The target was a DUF1922 domain-containing protein from Ignisphaera: MTLYAIIQCPKCKQYIAVREGSKTFRCPYCGTRNRLLDDSGKPILRIYMIVEGRRVPEVLAAIKSGKLSL

The starting binder was a 125-residue nanobody: QVQLQESGGGLVQAGGSLRLSCAASGHTISYYAMGWFRQAPGKEREFVGAISGSGSLTSYADSVKDRFTISRDNAKNTVYLEMNNLKPEDTAVYYCAADLNYLNLLRGNLPYAYWGQGTQVTVSS

Predicted complex (target, then binder):
């Protein structure tokens, strides 16, 4: 089972899903590359939610519509 | 703005069973991982178990594994703790907690969690 972290892109402020455990990511909205974890594995951005991969589309839609506020 | 209320606690003889409920209001809990914690007098609050938002992932403290079962009914906005083969050392106030981050429930890092008021469970010998 694959878990995803919901984070806020530090540049464009969109909420995005990144595979749990990823050290870096590229924002699909603005293209910026950022770190998520430091060398010891600690998050350097706030992780708002942990979601199973199959629920990611539903959760992102709920955030966009305001049904789920982070 | 998730409000949680535990119920179902009480006095039970060792070897007995209880089912605790945690009813949520103010928001659907289907997005939240849910946890059960307990605190005995003079002890720190300890993790009992957790269930993911979908219910597909569960985790339990070693001391309760195979005796306690967490379940959820997202349509009723409620989480349950079925406790079997109860022992005097299970005596505690039991709290439910809601957190969007399932892993934080397991790690005990809960600055954003919502908490219930607790329900007393007393197990007599």
């Amino acid at each position: 089972m694959t878990l995803y972290a919901i984070i806020q892109c530090p540049k464009c402020k969109q909420y995005i899903a990144v595979r749990e455990g990823s050290k870096t990511f590229r924002c699909p909205y603005c293209g910026t590359r950022n770190r998520l974890l430091d060398d010891s594995g600690k998050p350097i951005l706030r992780i708002y939610m942990i979601v199973e991969g199959r629920r990611v589309p539903e959760v992102l839609a709920a955030i966009k519509s305001g049904k789920l506020s982070l | 703005q998730v409000q949680l209320q535990e119920s179902g606690g009480g006095l039970v003889q060792a070897g007995g069973s209880l089912r605790l409920s945690c009813a949520a209001s103010g928001h659907t809990i289907s997005y939240y991982a849910m946890g059960w914690f307990r605190q005995a007098p003079g002890k720190e609050r300890e993790f009992v178990g957790a269930i993911s938002g979908s219910g597909s992932l569960t985790s339990y403290a070693d001391s309760v594994k195979d005796r306690f079962t967490i379940s959820r009914d997202n349509a009723k906005n409620t989480v349950y703790l079925e406790m079997n083969n109860l022992k005097p050392e299970d005596t505690a106030v039991y709290y439910c907690a809601a957190d969007l981050n399932y892993l934080n429930l397991l790690r005990g890092n809960l600055p954003y969690a919502y908490w219930g008021q607790g329900t007393q469970v007393t197990v007599s010998s």

Residues are numbered sequentially along each chain, without an antibody numbering scheme. Every structure and every change in binding described here was predicted, and none was measured.

The site spanned a target strand carrying M49, I50 and E52, a helix carrying R54, R55, V59 and A62, and neighbors including M1, L3, E20 and L68. In the nanobody's CDR1, the S30 backbone hydrogen-bonded to target R55, and Y31 lay against M49, V59, A62 and L68. In CDR2, S54 and S56 hydrogen-bonded to target E52. In CDR3, L100 paired its backbone with target I50, while N101 and L103 rested against that same isoleucine.

The first trial, N101→G in CDR3, left the nanobody far less likely to bind, by the model. The asparagine had leaned on target I50, and without it no reliable pose emerged. Glycine removes the side chain and frees the backbone, so it may have cost both contact and loop shape.

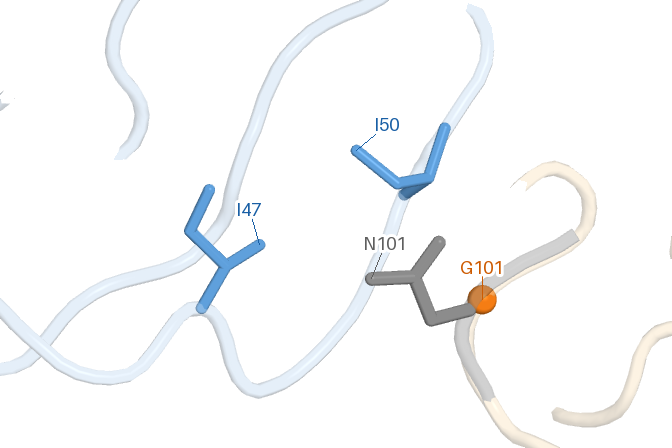
N101→G overlaid on the earlier pose near target I47 and I50, with the old side chain gray, the new one orange and target residues blue. Only one of the repeated predictions is pictured each time, with dashes for its possible hydrogen bonds; the text follows the consensus of the predictions, so the two can differ.

The CDR2 swap S52→T was predicted to strengthen binding. Serine had only grazed target E52, whereas threonine pressed against it and formed a hydrogen bond. Threonine keeps the hydroxyl and adds a methyl group, which probably helped orient that hydroxyl toward the carboxylate. This became the best design so far.

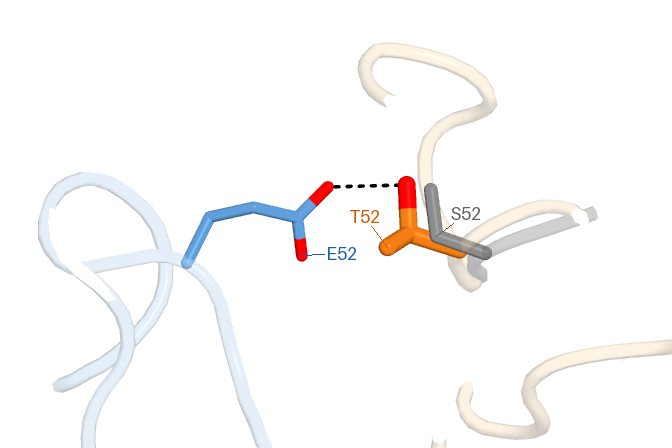
S52→T beside target E52.

Trial three combined G53→S and S56→I in CDR2, giving what was expected to be a weaker binder. The new serine gained a hydrogen bond to target R55, but isoleucine gave up the one to E52 and merely brushed E52 and R54. Putting a hydrocarbon between charged residues may have outweighed the gain, though neither swap was tested alone.

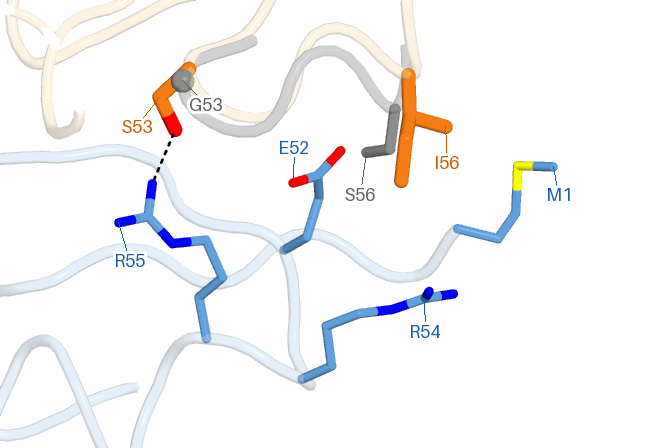
G53→S and S56→I with target M1, E52, R54 and R55.

G55→N, in the same loop, was predicted to weaken binding. Neither residue made lasting contact with the target, so the contacts offered no explanation. The turn may have preferred glycine's flexibility.

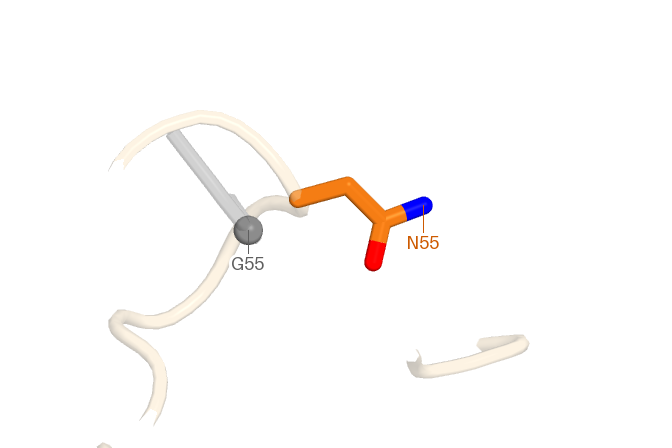
G55→N, with no target residue close enough to draw.

Next came L103→Y and Y112→N in CDR3, which together were predicted to stabilize the complex. Tyrosine at 103 kept leucine's contacts with target E20 and I50 and also reached L3. A ring tipped with a hydroxyl plausibly suited this partly greasy, partly acidic patch. Asparagine at 112 let go of target R46, and its share of the result was unknown. Both swaps joined T52 in the best design so far.

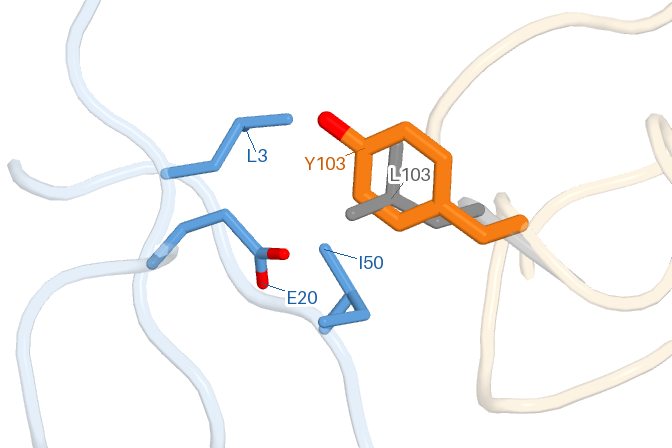
L103→Y against target L3, E20 and I50.

With G53→H in CDR2 and Y103→D in CDR3, the model judged binding far less likely. It could no longer place the nanobody with confidence. Histidine may have crowded the spot where glycine skimmed target E52 and R55, while aspartate removed the ring from L3 and I50 and risked repelling E20. Either could have been responsible.

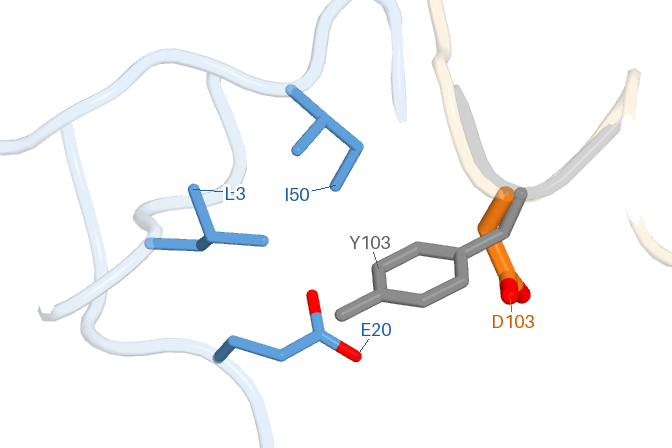
Y103→D overlaid on the earlier pose near target L3, E20 and I50.

Trial seven, N104→D with L105→A, was predicted to destabilize the complex severely. No convincing pose remained, although neither original residue had consistently touched the target. The contacts left this unexplained, but these positions might have supported the fold of CDR3.

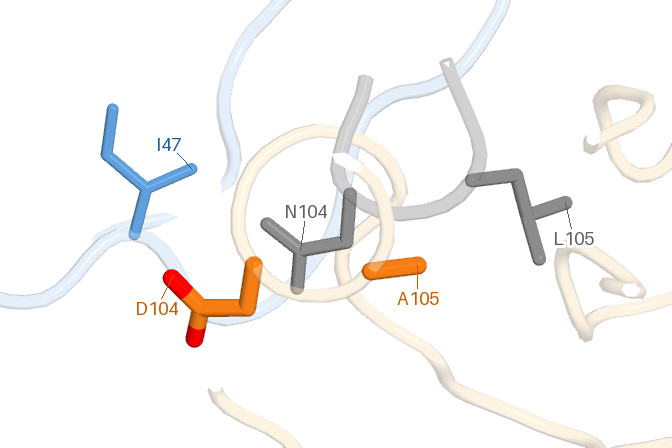
N104→D and L105→A near target I47.

Back in CDR2, S54→L left predicted binding essentially unchanged. Leucine lost serine's side-chain hydrogen bond to target E52, kept the backbone one, and lay along E52, R54 and R55. Binder S30 and Y31 also gained contacts with R55. Packing on the carbon stems of those charged residues seemed to offset the lost bond, and the swap was not adopted at this point.

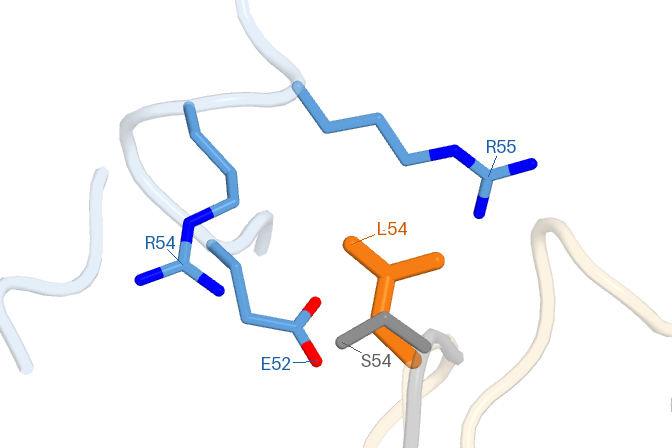
S54→L with target E52, R54 and R55.

The CDR3 swap L100→V produced what was expected to be a much weaker binder. Leucine had nestled against target M49 while its backbone bonded to I50, and the valine variant had no dependable pose. Being shorter and branched nearer the backbone, valine perhaps fitted this spot poorly.

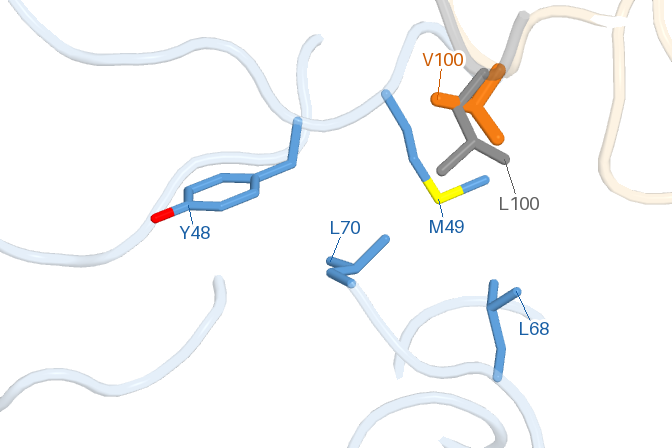
L100→V near target Y48, M49, L68 and L70.

Trial ten paired L100→Y with Y103→L and was predicted to weaken binding sharply. Tyrosine at 100 kept the backbone bond and the M49 contact, and it extended to target L68 and L70. Leucine at 103 touched only E20, losing L3 and I50. Since leucine had reached I50 in the starting design, the larger residue at 100 may have shifted the loop, though the two effects were not separated.

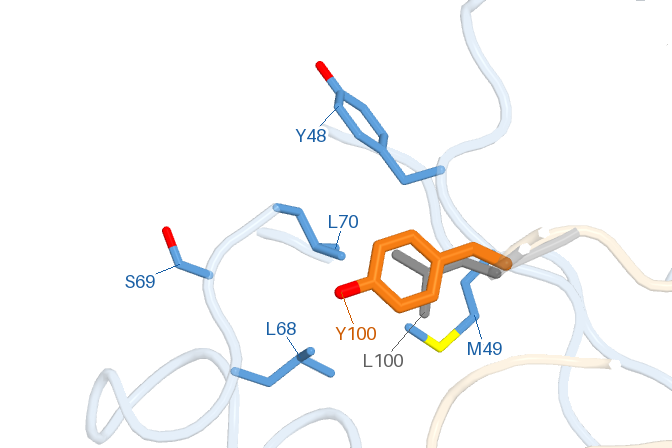
L100→Y among target Y48, M49, L68, S69 and L70.

S56→K in CDR2 and Y102→F in CDR3 made the nanobody less likely to bind, by the model. Lysine abandoned the hydrogen bond to target E52 and settled against R54, bringing two positive charges together. Phenylalanine only grazed target I50, where tyrosine had sat firmly. Both changes could have contributed.

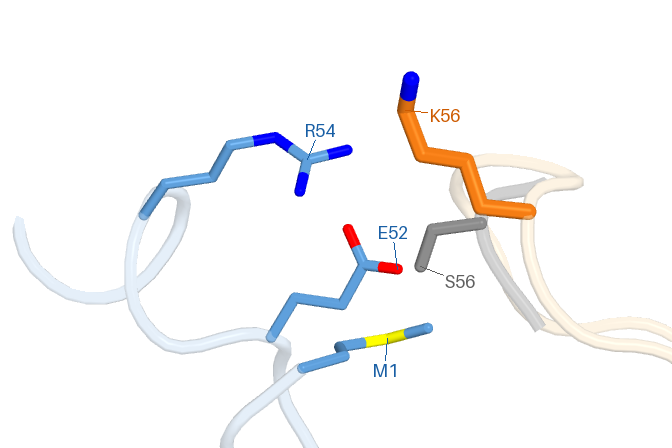
S56→K near target M1, E52 and R54.

A large predicted loss of stability in the complex followed T52→N and L100→W. The pose became uncertain, so the new contacts could not be read. Asparagine may have missed threonine's hydrogen bond to target E52, and tryptophan may have been too bulky for leucine's place beside M49 and I50.

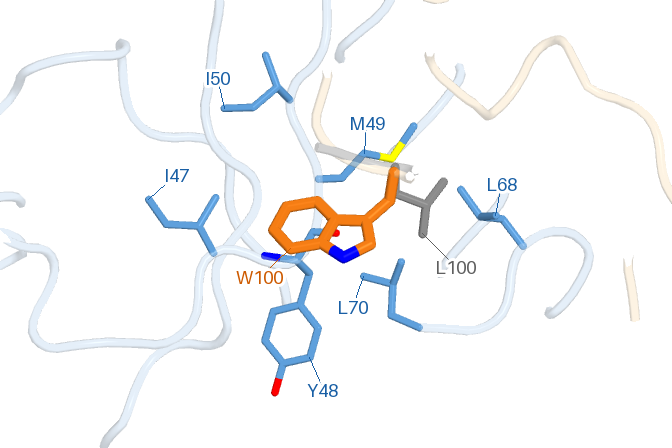
L100→W overlaid on the earlier pose near target M49, I50, L68 and L70.

Trial thirteen brought S30→Q in CDR1 and G53→Y in CDR2, and this variant was expected to be a far weaker binder. It found no trustworthy pose. Binder S30 had bonded to target R55 through its backbone, which glutamine could in principle also do. That made crowding by tyrosine near E52 and R55 the likelier cause, though an unproven one.

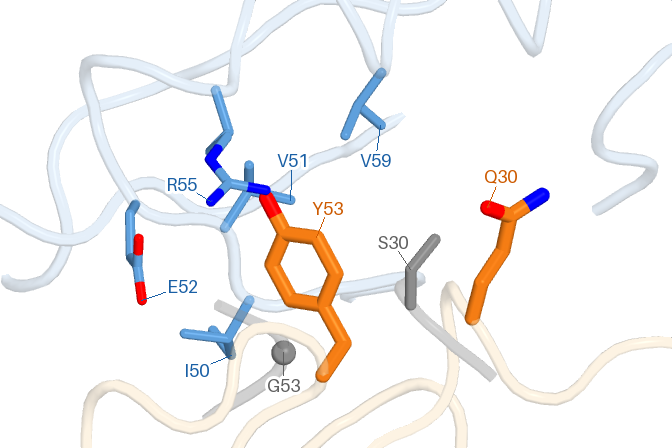
S30→Q and G53→Y near target I50, E52, R55 and V59.

S56→R together with Y102→H was predicted to weaken binding greatly. The model again settled on no clear arrangement. Arginine removed the hydroxyl that had bonded to target E52 and, like lysine, may have been repelled by R54. Histidine offered target I50 a smaller, more polar ring than tyrosine had.

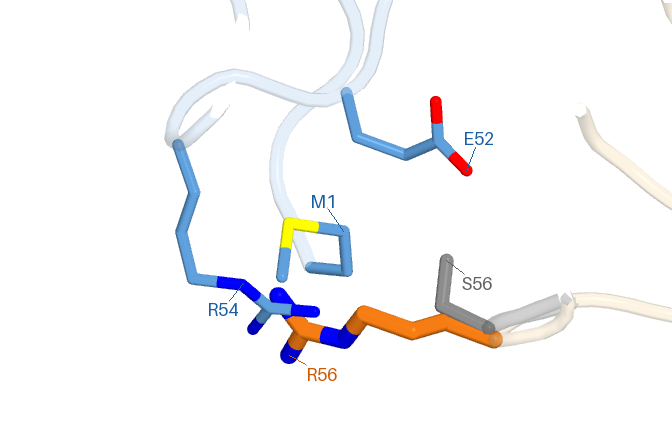
S56→R overlaid on the earlier pose near target M1, E52 and R54.

The CDR2 pair G53→K and S56→M made binding much less likely, by the model, and left the pose unresolved. Lysine would have put a long, positive side chain near target R55, and methionine could not reproduce serine's bond to E52. Every replacement at 53 or 56 had been part of a predicted loss, but always alongside another swap.

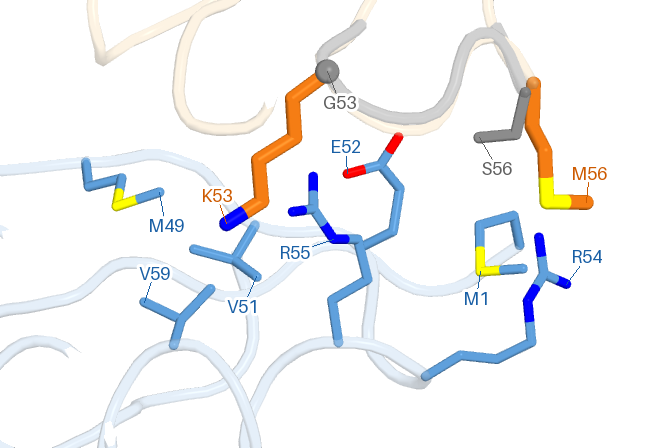
G53→K and S56→M overlaid on the earlier pose near target M1, E52, R54 and R55.

In CDR1, Y31→W was predicted neither to strengthen nor to weaken binding appreciably. Tryptophan kept the contacts with target M49, V59, A62 and L68 and added R55 and E58. This largely hydrophobic patch apparently accepted either ring without rewarding the extra reach. Tyrosine stayed.

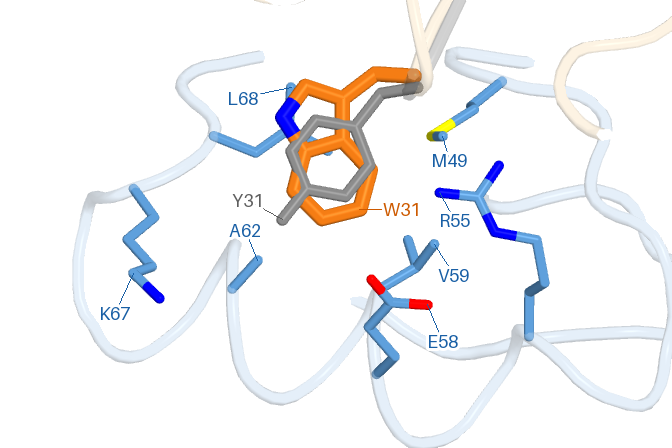
Y31→W with target M49, R55, E58, V59, A62 and L68.

With S54→T, the nanobody was expected to bind about as well as the best design so far. Threonine preserved both hydrogen bonds to target E52, added one to R54, and touched R55. The richer contacts brought no clear gain, suggesting a tolerant position, and the swap was set aside.

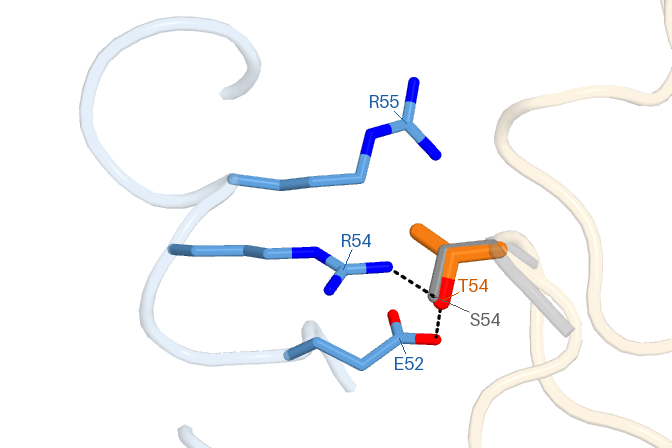
S54→T with target E52, R54 and R55.

Trial eighteen combined A33→S in CDR1 with S54→L and was predicted to strengthen binding. Leucine again lay along target E52, R54 and R55. The binder's G55 backbone gained a hydrogen bond to E52, while S56 lost its side-chain bond there and Y103 lost touch with L3. Because S54→L alone had been neutral, A33→S appeared to make the difference, at least alongside leucine. Position 33 had no stable target contact before or after, so it may have acted by adjusting the loops. Both swaps were kept.

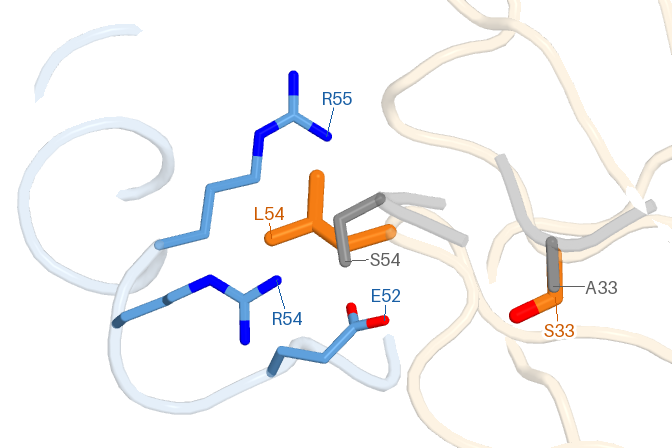
A33→S and S54→L with target E52, R54 and R55.

That design was the best overall. Carrying A33→S, S52→T, S54→L, L103→Y and Y112→N, it had a confidently modelled interface and was expected to be a far stronger binder than the starting nanobody.

Its sequence was: QVQLQESGGGLVQAGGSLRLSCAASGHTISYYSMGWFRQAPGKEREFVGAITGLGSLTSYADSVKDRFTISRDNAKNTVYLEMNNLKPEDTAVYYCAADLNYYNLLRGNLPNAYWGQGTQVTVSS

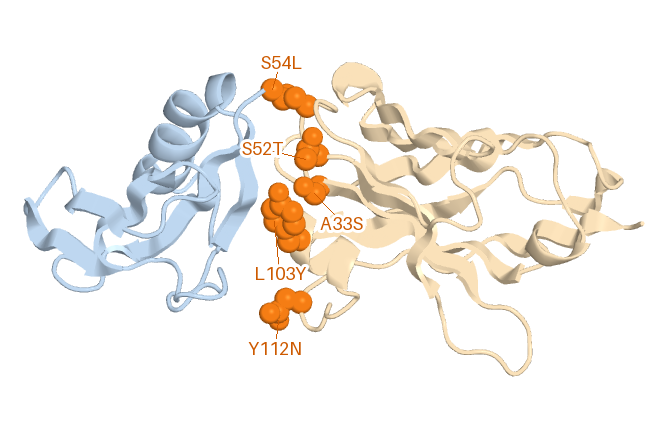
The final complex, with the target pale blue, the binder pale orange and side chains that differ from the start as orange spheres.

For this target, the predictions favored a CDR2 that surrounded target E52 with hydrogen bonds, from threonine at binder position 52 and the backbone of 54 through 56. They favored glycine at 53 and 55 and serine at 56. Position 54 accepted serine, threonine or leucine, with leucine doing best when paired with serine at 33. In CDR1, they supported S30 beside target R55 and an aromatic ring at 31 over M49, V59 and L68.

In CDR3, they favored leucine at 100, set against target M49 and backbone-paired with I50. They also favored N101, Y102 and Y103 gathered around I50, with Y103 hydrogen-bonded to E20.

The predictions argued against shrinking or enlarging L100 and against stripping the side chain from 101. More tentatively, since these swaps came in pairs, they discouraged bulk at 53, positive charge near target R54 and R55, and negative charge near E20. They also cautioned against treating residues such as N104 and L105 as free to change simply because they lay off the target's surface.